# Fitting a minibinder to a NifU domain

A tyrosine sits on one of the target's helices, offering a binder a broad ring, a hydroxyl and a stretch of backbone to work with. It belongs to the NIF system FeS cluster assembly NifU N-terminal domain-containing protein from Candidatus Kaiserbacteria.

The target sequence: MHNDVRDMYREEILEHYRHPMNFGTLKKPSHTISAANPLCGDRITLQLRVEKGIVREVAFEASGCAISIAAASLFSEWMKGKKLAQVQKVGEKKTQELIKAPISVARIQCVLLPYSALKKASNSTSSELTRPRKLG

The starting minibinder, 84 residues long: QVDPNRVSPARRRKLIRQLERVQRKAARLPDSPEMRAFRRAVADALAALRNGQPSFREGHRIQLRVFDAGLALGDEEYLFELMQ

In silico complex, binder last:
Amino acid sequence: MHNDVRDMYREEILEHYRHPMNFGTLKKPSHTISAANPLCGDRITLQLRVEKGIVREVAFEASGCAISIAAASLFSEWMKGKKLAQVQKVGEKKTQELIKAPISVARIQCVLLPYSALKKASNSTSSELTRPRKLG
Amino acid sequence: QVDPNRVSPARRRKLIRQLERVQRKAARLPDSPEMRAFRRAVADALAALRNGQPSFREGHRIQLRVFDAGLALGDEEYLFELMQ
Repeated sequence: MHNDVRDMYREEILEHYRHPMNFGTLKKPSHTISAANPLCGDRITLQLRVEKGIVREVAFEASGCAISIAAASLFSEWMKGKKLAQVQKVGEKKTQELIKAPISVARIQCVLLPYSALKKASNSTSSELTRPRKLG
Repeated sequence: QVDPNRVSPARRRKLIRQLERVQRKAARLPDSPEMRAFRRAVADALAALRNGQPSFREGHRIQLRVFDAGLALGDEEYLFELMQ
């Protein structure tokens, strides 16, 4: 039987590898962020439209193993409608929970690649989101 | 050489090695319409990867064409190798 291998690559992971949600680009992104894992060569470009601190749209394109693509698919869909600050706070743990499969030490960086890109978004928040509200 | 929006050289080399292993395994198996389609998909993927650095979308499409042909064969070992 192939139970050990199928346990590692659960049916949900296969589905998100074959049909990743949000794969592509946005027409009007507020953030475009790239990240890479130099050890395995995986790369991601993540685009967000953030309005009033809320993640409204998400898209990504990536090159990587099935787990990294599935993680990006699941994480990108999960963060829609969430506060960006909340996603950044809990996203490391949440990405791992979304995979719902054992993650080896060798694979953890692949799983966390979309989160590492998302984490950079706080440094590139649009000027409108960071403007003082005390305008007369 | 290093374009952040294209399949990395390291990933490209890994994919080529994976597909070469799969190609050698498939060459030893009985012929069938599904196996011929699979061998063609693998050969096409190798040609595409050897000819340049694909974009993220192109790279994913290349992998999926081989993966889907492998599903038609019904051989899980090829599928799991291709997902690495």

Every structure and binding outcome here comes from computation rather than experiment. Each round makes one or more swaps in the binder, always starting from the running best and comparing against it.

## The first helix and the loop before it

What does R11->I do to binding? It is predicted to impair it severely. The binder's R11, on helix 1, rests against the target's G64 and hydrogen-bonds to its backbone. An isoleucine side chain cannot make that bond, and the variant cannot be placed reliably on the target.

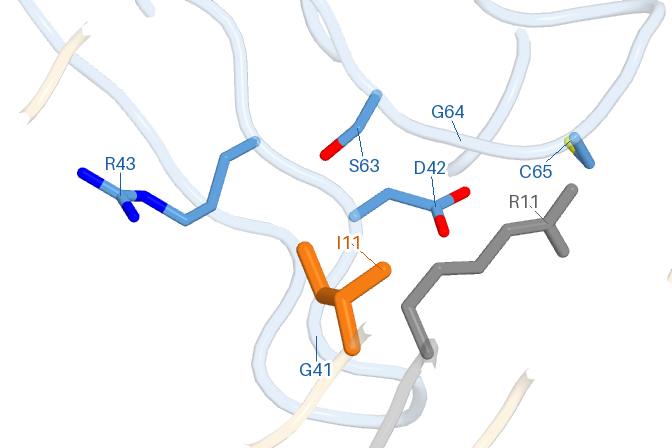
R11->I near the target's D42, S63 and G64, with the old side chain gray, the new one orange and target residues blue. Each close-up shows one of several predicted models, with close polar atoms joined by dashes; the description keeps to bonds found in a majority of the models.

How is binding affected by R11->L? Negatively, in the prediction. Leucine leans on the target's S63 but gives up the G64 bond. Elsewhere, binder H60 meets target I69, while binder R57 loses its salt bridge to target E61. Both hydrophobic replacements fare poorly, suggesting that position 11 needs a polar tip.

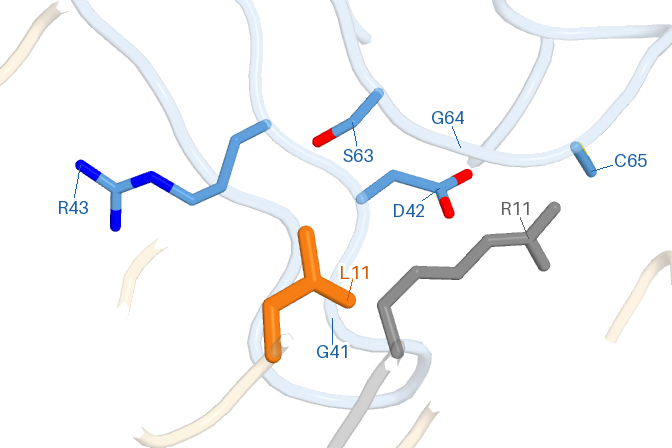
R11->L beside the target's S63 and G64.

Is S8->T with K14->R a neutral change? No, it is computed to be detrimental. Threonine still touches the target's R43 but loses serine's hydrogen bond to the backbone of target G41. The new arginine only grazes target C40, where lysine had no steady partner. Either swap could be responsible.

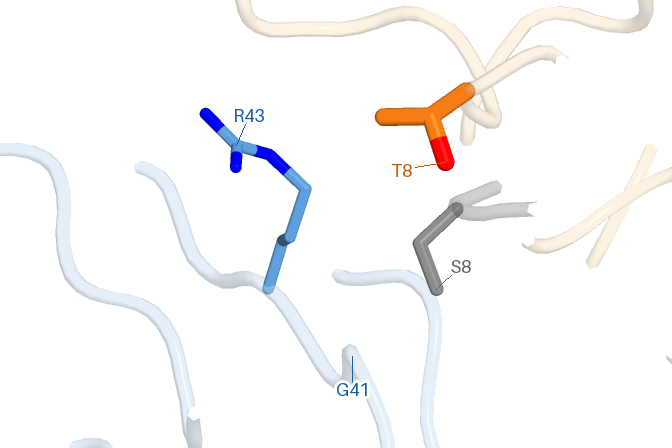
S8->T with the target's G41 and R43.

## The middle of helix 3

What does H60->I do to binding? It sharply impairs modelled binding. The binder's histidine lies against the target's Y17 and P20 and hydrogen-bonds to the Y17 backbone. With isoleucine, no dependable bound arrangement emerges, so a flat ring that can also form a hydrogen bond seems important.

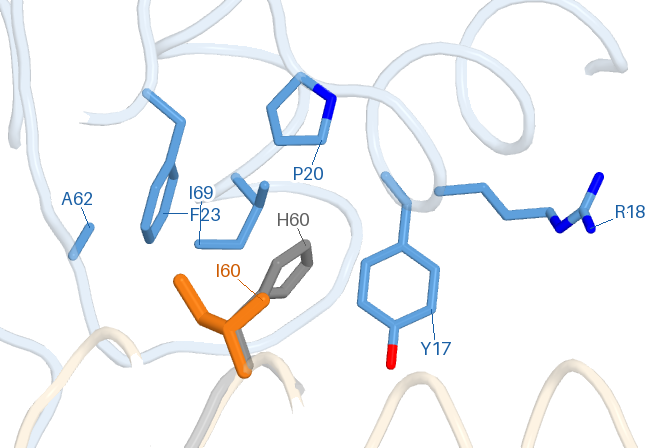
H60->I laid onto the earlier design's pose, near the target's Y17, P20 and I69.

How is binding affected by G59->F? Positively, by prediction. Glycine has no lasting target contact, whereas phenylalanine reaches the target's S63, plausibly filling empty space. The gain comes despite the loss of salt bridges from binder R57 to target E61 and from binder E76 to target R6. This variant replaces the starting design as the running best.

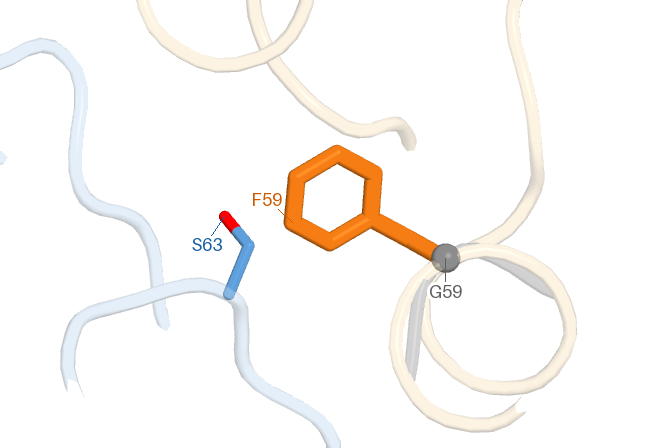
G59->F beside the target's S63.

## The loop along the target's strands

Is V7->Q neutral for binding? No, it is expected to be detrimental. Valine sits against the target's S63, while glutamine only skims that residue and target R43. A compact nonpolar group probably fits better than a long, flexible one, and valine stays.

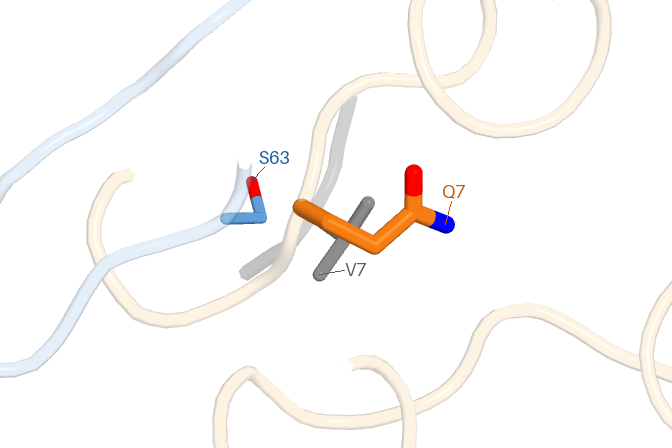
V7->Q next to the target's S63.

What does S8->G do to binding? It leaves predicted binding about unchanged, so the running best keeps serine. Glycine drops the bond to target G41 and most of the contact with target R43. That bond therefore looks dispensable, a reminder that a visible hydrogen bond may contribute little.

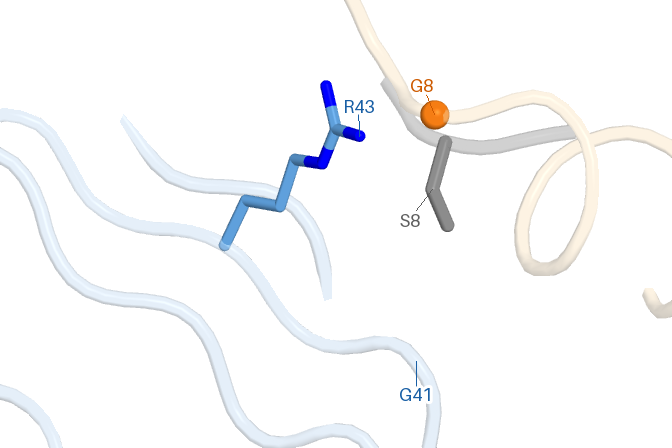
S8->G with the target's G41 and R43.

## The helical face and the interface edges

How is binding affected by L64->I with F80->L? Positively, in the model, and both swaps join the running best. Isoleucine meets the target's Y17 and R18, just as leucine does. Binder position 80 gives up a faint touch on target V5, and binder Q84 loses its hydrogen bond to target R107. These contacts do not explain the gain, and neither swap can be credited alone.

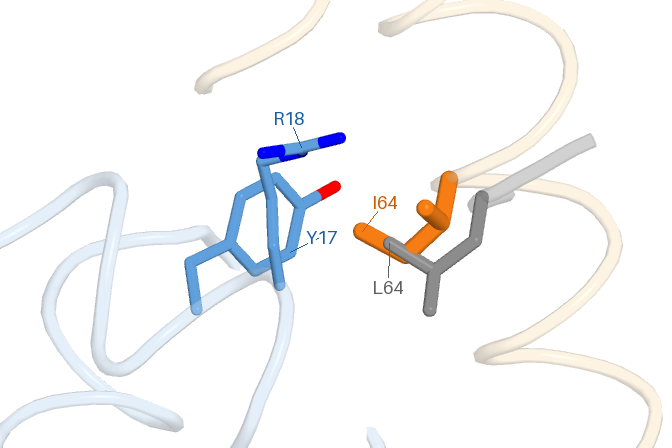
L64->I against the target's Y17 and R18.

Is R6->M with R11->Q a neutral change? Yes, it is computed to be roughly neutral, and it is not kept. Binder position 6 loses its backbone bond to target R43. Glutamine retains contact with target G41 but lacks arginine's G64 bond and the salt bridge it now makes with target D42. Binder S8 also loses its G41 bond. That so much is tolerated fits the idea that polarity matters more than charge at position 11.

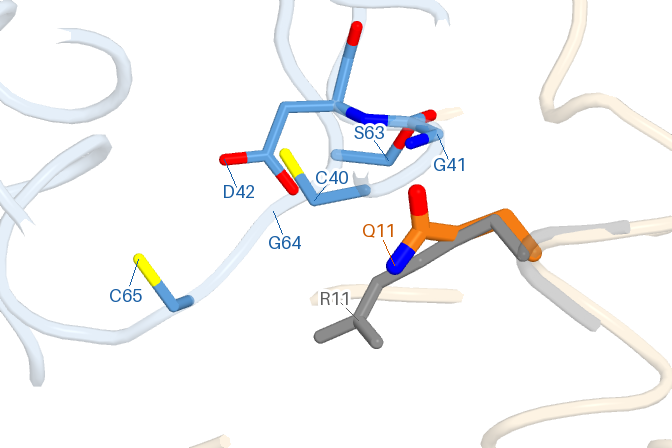
R11->Q near the target's G41, D42 and G64.

What do V2->D and Q84->Y do to binding? They leave it essentially unchanged in the prediction. Aspartate turns a glancing contact with the target's R43 into a salt bridge, while tyrosine rests on target R107 as glutamine does. Contacts at the chain ends may be too mobile to add much, and neither swap is retained.

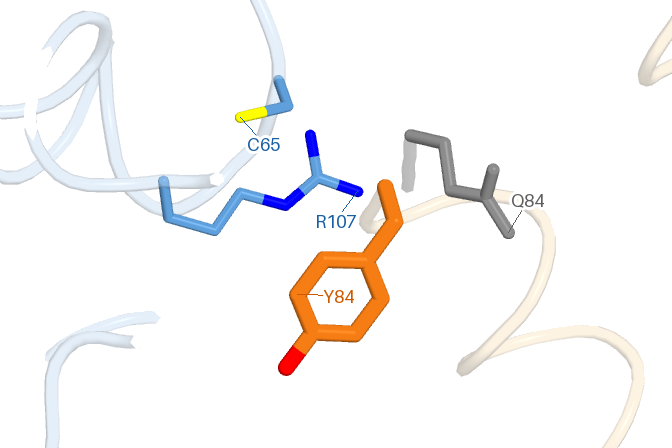
Q84->Y with the target's C65 and R107.

How is binding affected by E76->L? It isn't, really, as modelled. The binder's E76 has no steady target partner in the running best, and leucine finds none either. Glutamate stays.

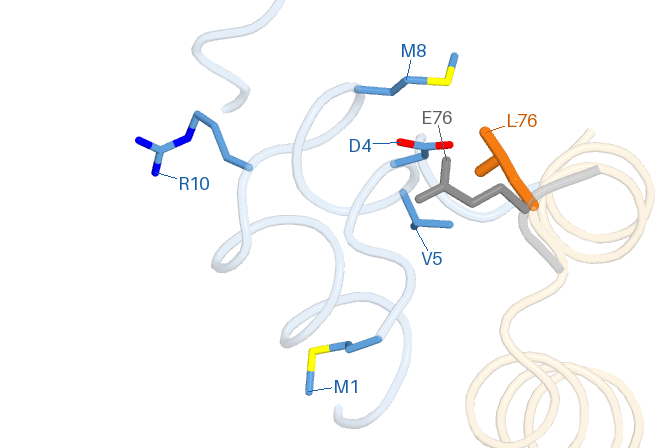
E76->L near the target's D4, V5 and M8.

## Helices 3 and 4 across the site

Is the combination of F56->M, L71->I and M83->L neutral? No, it is predicted to be beneficial, and it becomes the running best. Leucine at 83 keeps contact with the target's L14 and A66, including a backbone-to-backbone bond to A66, and adds target Y9 and Y17. Methionine at 56 covers target R43, E61 and A62 but releases S63, while position 71 still only brushes target R18. Binder Q84 regains its bond to target R107. Snugger hydrophobic packing at 83 is a plausible cause, though no swap is isolated.

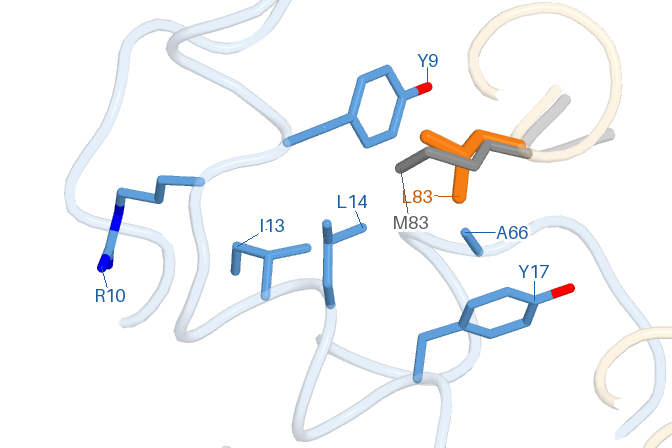
M83->L among the target's Y9, L14, Y17 and A66.

What do M56->Y, F67->N and L80->W do to binding? They greatly impair it, by prediction. Asparagine trades phenylalanine's packing against the target's L14 and R18 for a hydrogen bond to target Y17. Tyrosine adds target S63, and tryptophan merely grazes target R10. Elsewhere, binder Q63 picks up Y17, but binder N5 loses its bond to target T45 and binder L83 leaves target Y9. Lost hydrophobic cover may outweigh the new contacts.

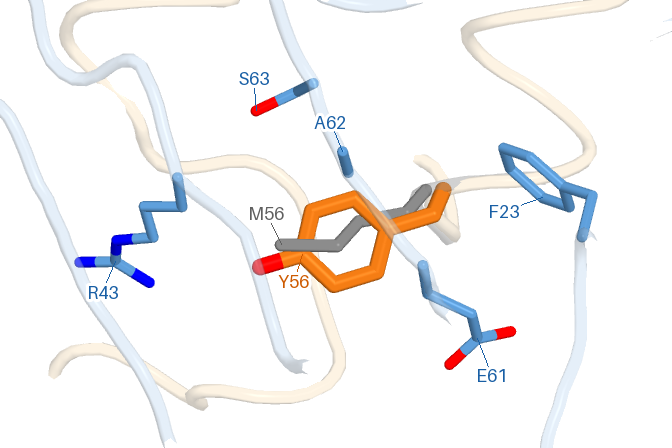
M56->Y over the target's R43, E61, A62 and S63.

How is binding affected by V7->H, Q63->D and L83->F? Very negatively, in the computation, with no trustworthy placement left. In the running best, binder V7 touches target S63, binder Q63 bonds to the backbone of target G64, and binder L83 nestles beside target A66. Crowding by the rings or the new charge could each be to blame.

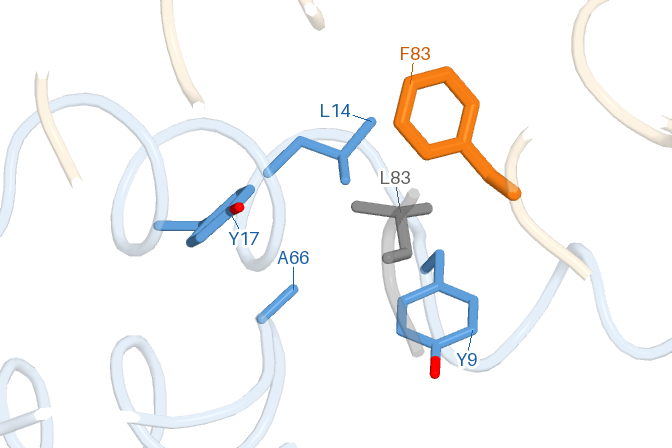
L83->F laid onto the earlier design's pose, among the target's Y9, L14, Y17 and A66.

Is Q63->E neutral for binding? No, it is modelled as detrimental. Glutamate has nearly glutamine's shape but cannot donate a hydrogen bond, which probably explains the lost link to target G64. Other contacts go too: binder R11's salt bridge to target D42, binder F59's packing against target S63, and binder L83's backbone bond to target A66.

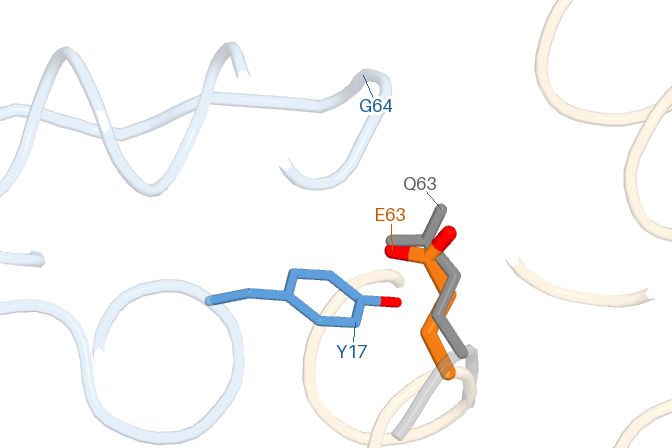
Q63->E near the target's Y17 and G64.

What do R6->V and L83->Q do to binding? They are expected to impair it badly. Valine preserves the backbone bond to target R43. Glutamine, however, loses leucine's whole hold on the target's Y9, L14, Y17 and A66, and binder Q84 loses its bond to target R107. The likeliest reading is that a polar amide suits this greasy patch poorly.

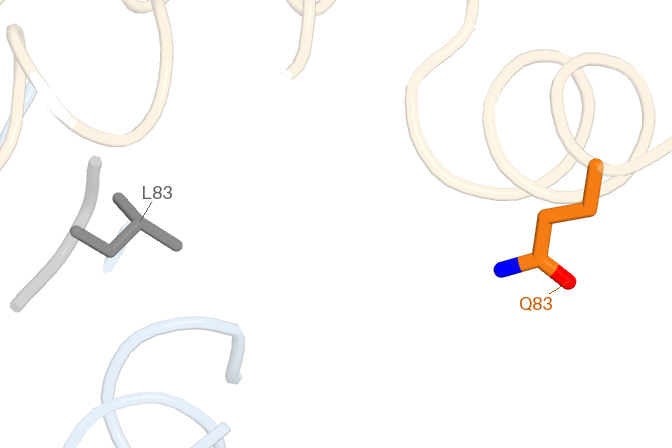
L83->Q, with the old binder laid onto the new pose.

How is binding affected by S8->I with I64->A? Very negatively, by prediction, so neither is kept. Alanine loses the target's R18 and scarcely reaches its Y17, probably leaving a gap. Isoleucine at 8 touches target G41 and R43 without serine's hydrogen bond. Since glycine is tolerated there, any cost at 8 more likely comes from branched bulk, though the two swaps cannot be separated.

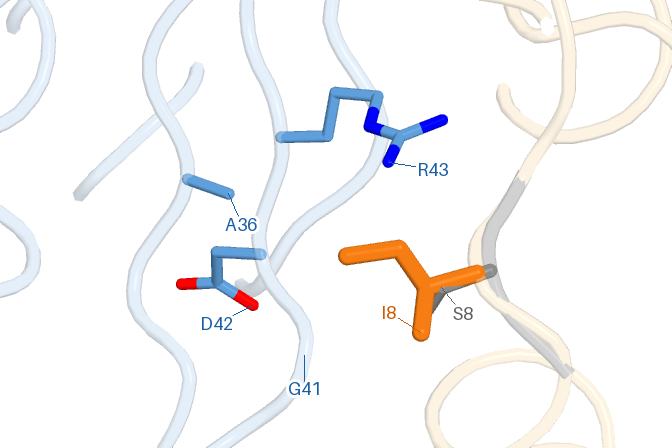
S8->I beside the target's G41, D42 and R43.

## The whole interface

The overall best carries F56->M, G59->F, L64->I, L71->I, F80->L and M83->L. It is predicted to bind far better than the start, with a confidently modelled interface.

Its sequence: QVDPNRVSPARRRKLIRQLERVQRKAARLPDSPEMRAFRRAVADALAALRNGQPSMREFHRIQIRVFDAGIALGDEEYLLELLQ

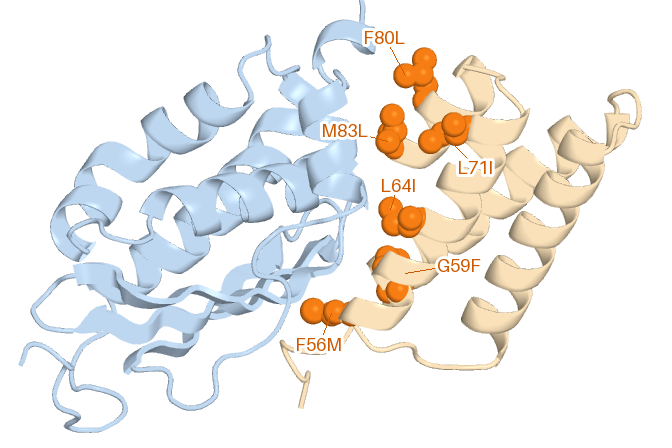
The final complex, with the target pale blue, the binder pale orange and side chains that differ from the start as orange spheres.

The predictions favor hydrophobic cover for the target's Y9, L14, Y17 and A66 and the stalk of its R18. The binder supplies this with leucine at 83, isoleucine at 64 and phenylalanine at 67. Along the target's strands, the favored design places valine at 7, methionine at 56 and phenylalanine at 59, the only swap shown to help on its own.

They also favor polar side chains facing the target's backbone: histidine at binder position 60, uncharged glutamine at 63, and arginine or perhaps glutamine at 11. Position 8 appears to do best when small, while 2, 76 and 84 tolerate the swaps tried.

The clearest things to avoid in the binder are aliphatic replacements at 11 or 60, an acid at 63 and glutamine at 7. On the weaker evidence of combined swaps, the predictions also disfavor branching at 8, shrinking 64, making 67 polar, and putting an amide or an aromatic ring at 83.